The binder covered a surface of the bacterial DUF2914 domain-containing protein built from beta strands and their adjoining loops, where exposed aromatic and aliphatic side chains lay among charged ones.

Target sequence: MRHFIKFALLIVTLSLGNSAIAGSVARALFTVGVDNREPVIMITSISADSYDSISFFTELTDLNGHTVTHQWMFNDKVMFEKSFEVGGARWRVWTSKTLIPSWTGTWTVNVLDDDRTTLESKSFEYN

Starting minibinder, 87 residues: SREERKRRREMYEKLWPLIEKASPEGDLLALMKEYLTEEEYEKFLKKLEELKEEFKGIESEKARTIAIYMRLMMFLDDMFSDDGADP

The binder's first helix lay against target residues T98 to W103, its fourth helix against target M79, F80, K82 and K97, and its C-terminal tail along the target strand from W91 to S96. All structures and outcomes here were computed, and no affinity was measured.

## Design 1: Y12Q and G84S

With Y12Q and G84S, the complex was predicted to form far less readily than with the starting design. Binder Y12 had rested on target T98 and I100, and binder G84 had shared a backbone hydrogen bond with target W94. The variant could not be placed reliably. Serine may have crowded the strand pairing, or glutamine may have been too polar.

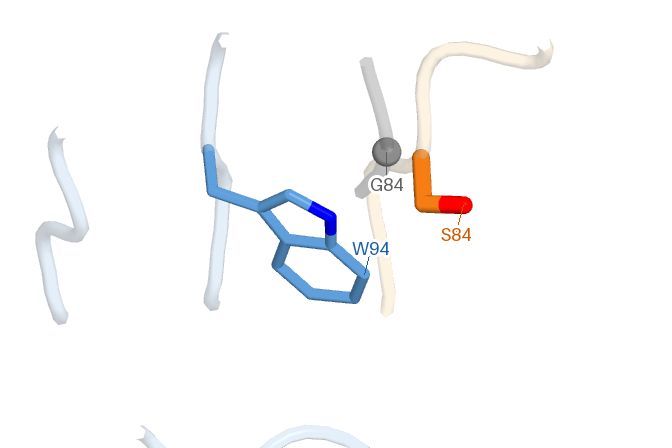
G84S beside target W94, with the old residue gray, the new one orange and the target blue. In every panel, a dashed line is a polar contact in that particular model; the text goes by what most predictions agree on, which may be fewer bonds.

## Design 2: Y12F and P87W

Scoring placed Y12F with P87W about level with the start. Binder F12 still met target T98 and I100, suggesting that the hydroxyl was dispensable. Binder W87 kept proline's contacts and spread onto target E59 and R90, without evident benefit.

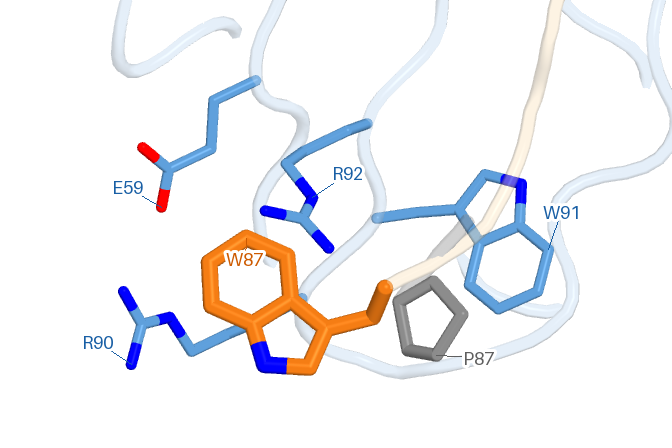
P87W with target E59, R90, W91 and R92.

## Design 3: Y12I and W16I

Following Y12I and W16I, the target was expected to be bound about as well as before. Binder I12 retained tyrosine's partners, while position 16 traded target M79 and W103 for I100. Smaller hydrophobic side chains apparently sufficed.

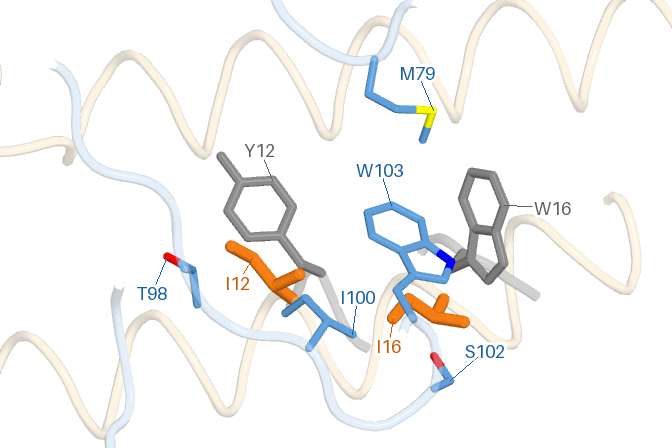
Y12I and W16I among target M79, T98, I100 and W103.

## Design 4: D77R and D82G

D77R with D82G came out far behind the start in prediction. Binder D77 had formed a salt bridge with target K97, whereas binder D82 had only grazed the target. No dependable pose emerged. Repulsion between arginine and that lysine was a plausible cause, although neither replacement was tried alone.

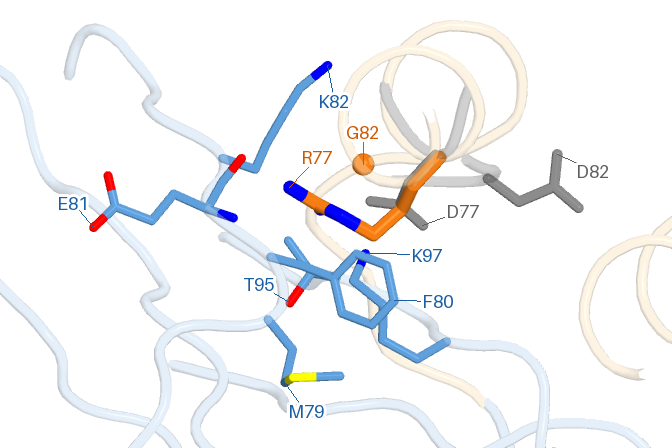
D77R and D82G laid onto the earlier pose, near target F80, K82 and K97.

## Design 5: Y12M

Y12M left predicted binding about as tight as at the start, which remained the best design so far. Methionine kept target I100 but lost T98, suggesting that binder position 12 accepted varied hydrophobic shapes.

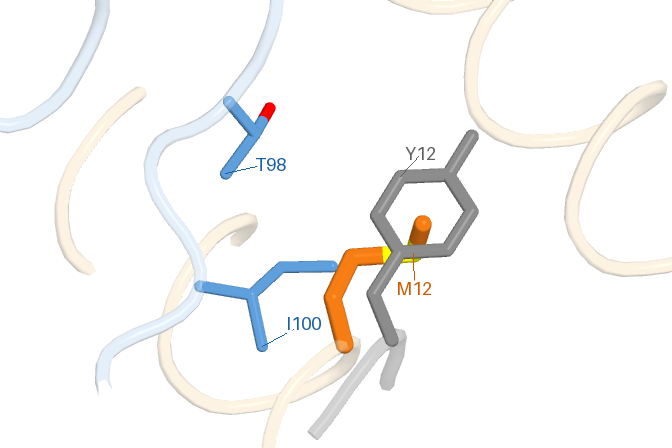
Y12M beside target T98 and I100.

## Design 6: S81G

With S81G, the complex was predicted to form far more readily, and this became the best design so far. Serine had only brushed target S96 and K97, and glycine made no lasting contact. Elsewhere, binder W16 gained target I100 and binder M74 gained target V78, while binder R9 and Y12 lost contacts. Glycine's backbone freedom perhaps let the helices and tail settle better together.

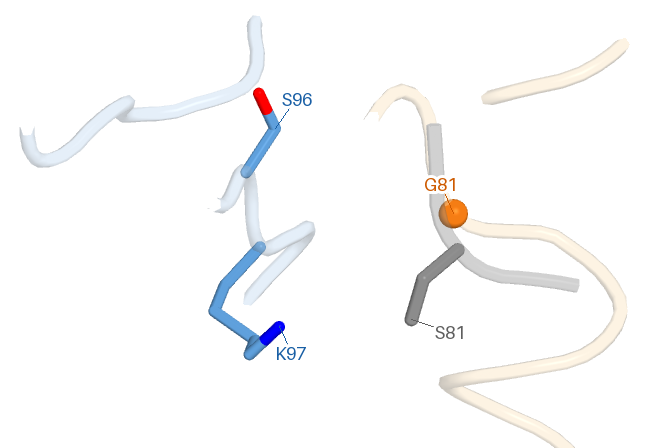
S81G near target S96 and K97.

## Design 7: E13Y

Scoring put E13Y below the S81G design. Binder E13 had lain against target I100 and P101, which tyrosine scarcely reached. The ring presumably fitted this loop poorly, and new hydrogen bonds from binder R9 did not compensate.

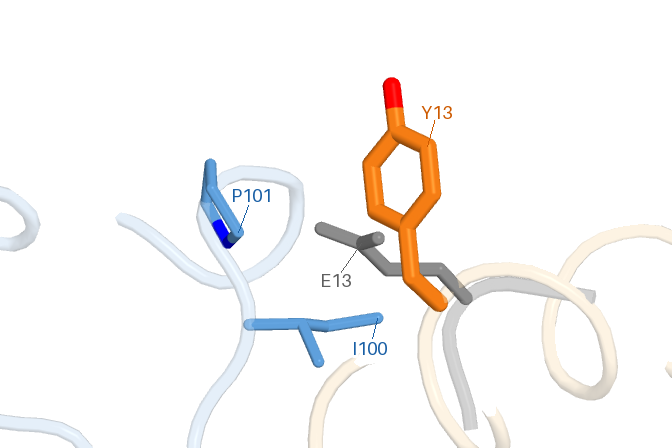
E13Y beside target I100 and P101.

## Design 8: R9M and D86E

After R9M and D86E, modelled binding was far worse than for the best design so far. Binder R9 had hydrogen-bonded to the target backbone at A48 and S50 and leaned on target Y51, T98 and P101, whereas methionine merely skimmed target D52. Binder E86 kept its backbone bond to target R92 but lost the salt bridge to target R37. Either loss could have mattered.

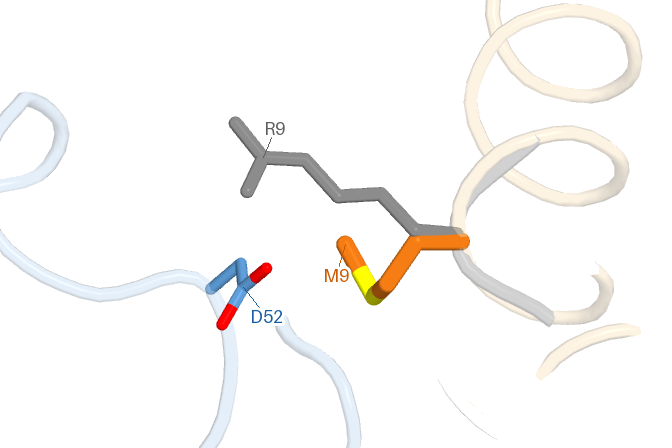
R9M near target D52, with the old binder laid onto the new pose.

## Design 9: A85V

A85V came out about level with the best design so far in prediction, and was not kept. Alanine had touched target F84, and valine also reached target W91 and V93. Contacts lost by binder M73 and D83 may have offset that gain.

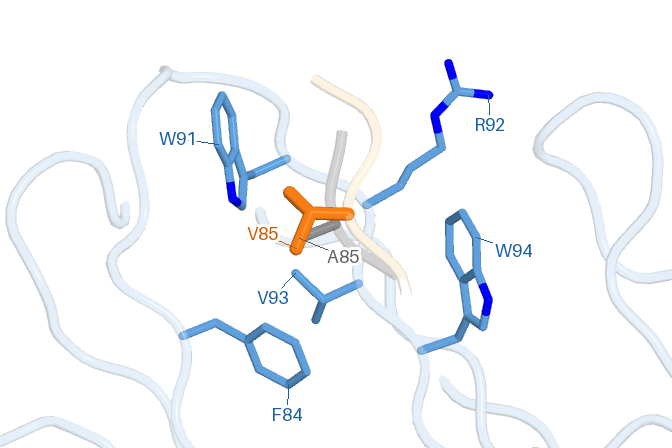
A85V among target F84, W91 and V93.

## Design 10: R9E and D83G

R9E with D83G left predicted binding far weaker than for the S81G design. Binder E9 brought a negative charge close to target D52. Binder G83 gave up aspartate's salt bridge to target K82 and its hydrogen bond to the target S96 backbone. The pose shifted, possibly through both repulsion and lost anchoring.

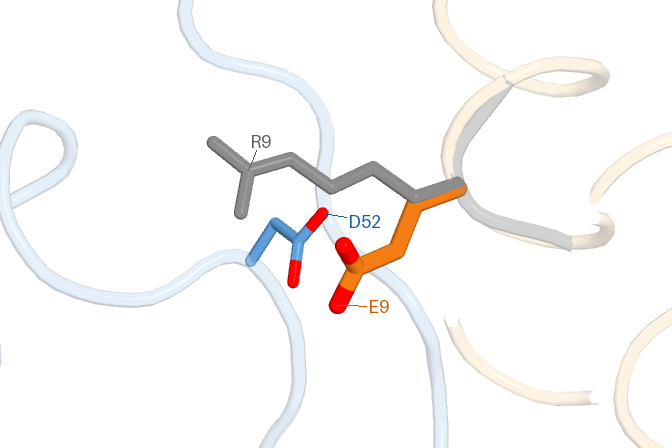
R9E near target D52, with the old binder superimposed on the new pose.

## Design 11: D86Q and P87D

With D86Q and P87D, the complex was predicted to form more readily, and both joined S81G in the best design so far. Both positions kept their backbone bonds to target R92, although the salt bridge to target R37 disappeared. These local contacts did not explain the gain, but new hydrogen bonds from binder D82 and D83 to target S96 may have contributed.

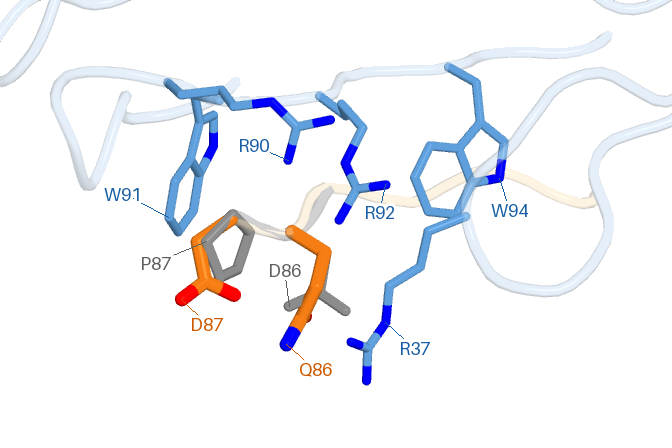
D86Q and P87D with target R37, W91 and R92.

## Design 12: M73F and G84Y

Scoring placed M73F with G84Y far below design 11. Binder F73 still met target W103, but binder Y84 lost glycine's backbone bond to target W94, and the fourth helix shed contacts. Together with design 1, this suggested little room for a side chain at binder position 84, though neither design isolated it.

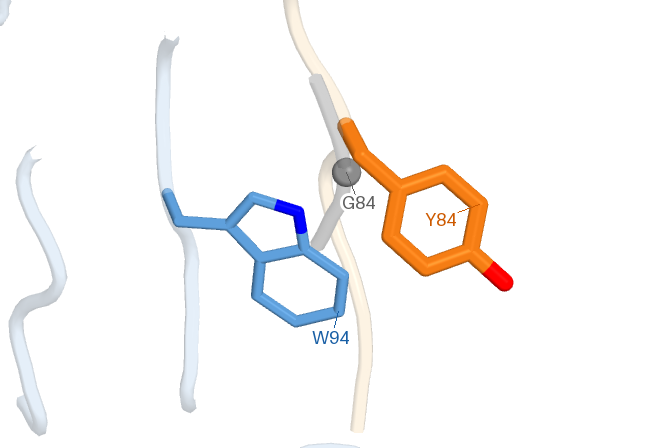
G84Y beside target W94.

## Design 13: R9I and Y12L

Following R9I and Y12L, the target was expected to be bound less well than by design 11. Binder I9 touched target D52 but could not reproduce arginine's hydrogen bond to the target A48 backbone. Binder L12 met target T98 and I100, as tolerated replacements had, making the lost arginine the likelier cause.

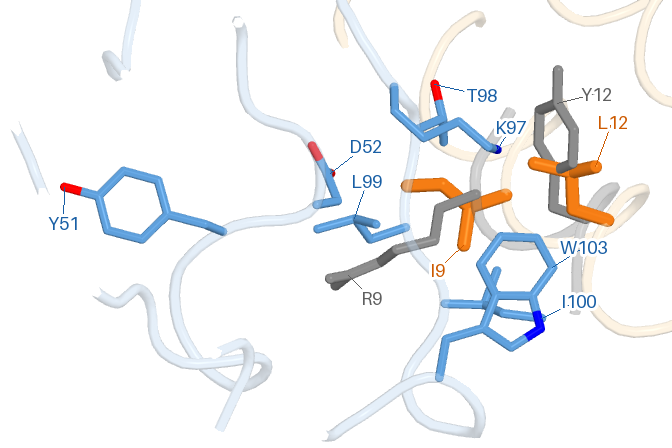
R9I and Y12L near target D52, T98 and I100.

## Design 14: R2V and Q86M

R2V with Q86M finished about level with design 11 in prediction, and neither was kept. Binder R2 had hardly reached target D52, so valine had little to lose. Binder M86 preserved glutamine's contact with target R37 and its backbone bond to target R92.

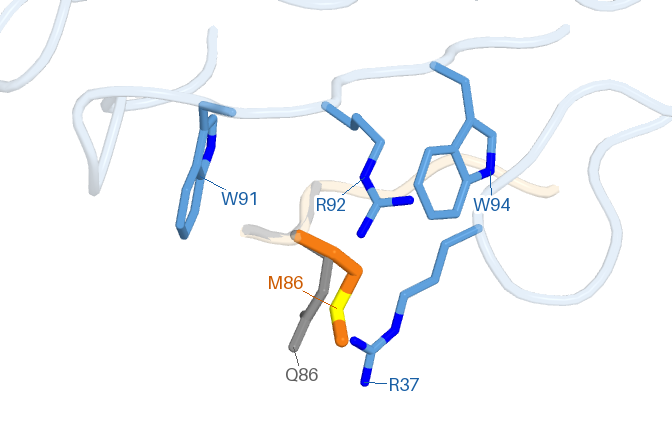
Q86M with target R37, W91, R92 and W94.

## Design 15: D83N and Q86D

D83N with Q86D tightened predicted binding, and both were carried into the best design so far. Binder N83 lost the salt bridge to target K82 but still lay against it and bonded to the target S96 backbone. The restored binder D86 formed salt bridges with target R37 and R92, and binder D87 also paired with that R37. The acidic tip plausibly suited these arginines, although credit could not be divided between the replacements.

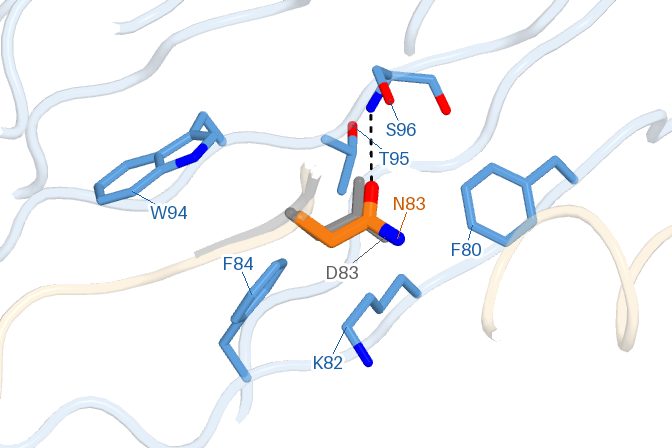
D83N among target K82, T95 and S96.

## Design 16: M73V and A85M

With M73V and A85M, the complex was predicted to form far less readily than with design 15. Binder V73 no longer reached target W103, while binder M85 added target W91 to its contacts with F84 and V93. The shortened side chain at 73 was a likely cause, although methionine at 85 might also have been too bulky.

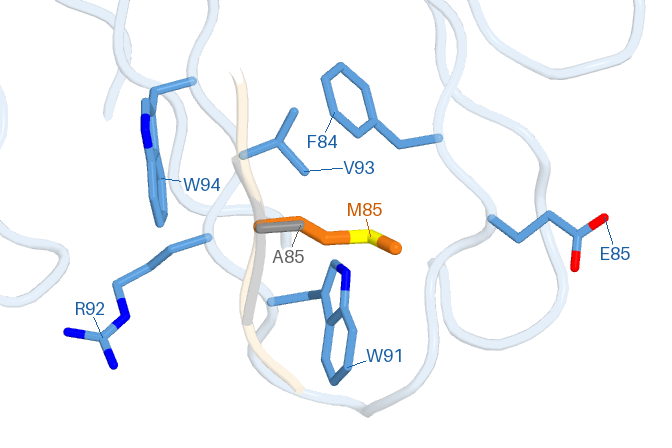
A85M among target F84, W91 and V93.

## What the predictions favored

Design 15 was the best overall and ranked far above the start, differing from it by S81G, D83N and P87D.

Final sequence: SREERKRRREMYEKLWPLIEKASPEGDLLALMKEYLTEEEYEKFLKKLEELKEEFKGIESEKARTIAIYMRLMMFLDDMFGDNGADD

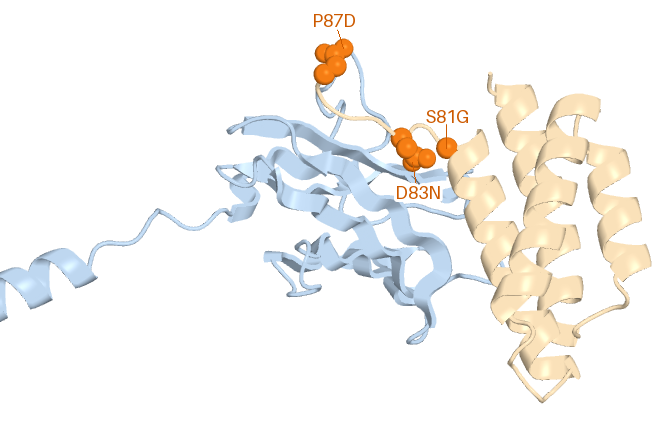
The final complex, with the target pale blue, the binder pale orange and side chains that differ from the start as orange spheres.

On the binder's helices, the predictions favored arginine at 9 for hydrogen bonding near target D52, glutamate over tyrosine at 13, and aspartate at 77 facing target K97. Binder W16, M70, M73 and M74 covered the hydrophobic patch around target M79, F80 and W103, while binder position 12 tolerated several hydrophobic side chains.

In the binder's tail, they favored glycine at 81, the only gain traced to a single replacement, along with a hydrogen-bonding asparagine at 83, glycine at 84 against target W94, and aspartates at 86 and 87 near target R37 and R92. Extra hydrophobic bulk at the tip brought no predicted gain. Designs that reversed the charge at binder position 9 or 77, shortened 73 or added a side chain at 84 fared far worse, though each also carried a second replacement.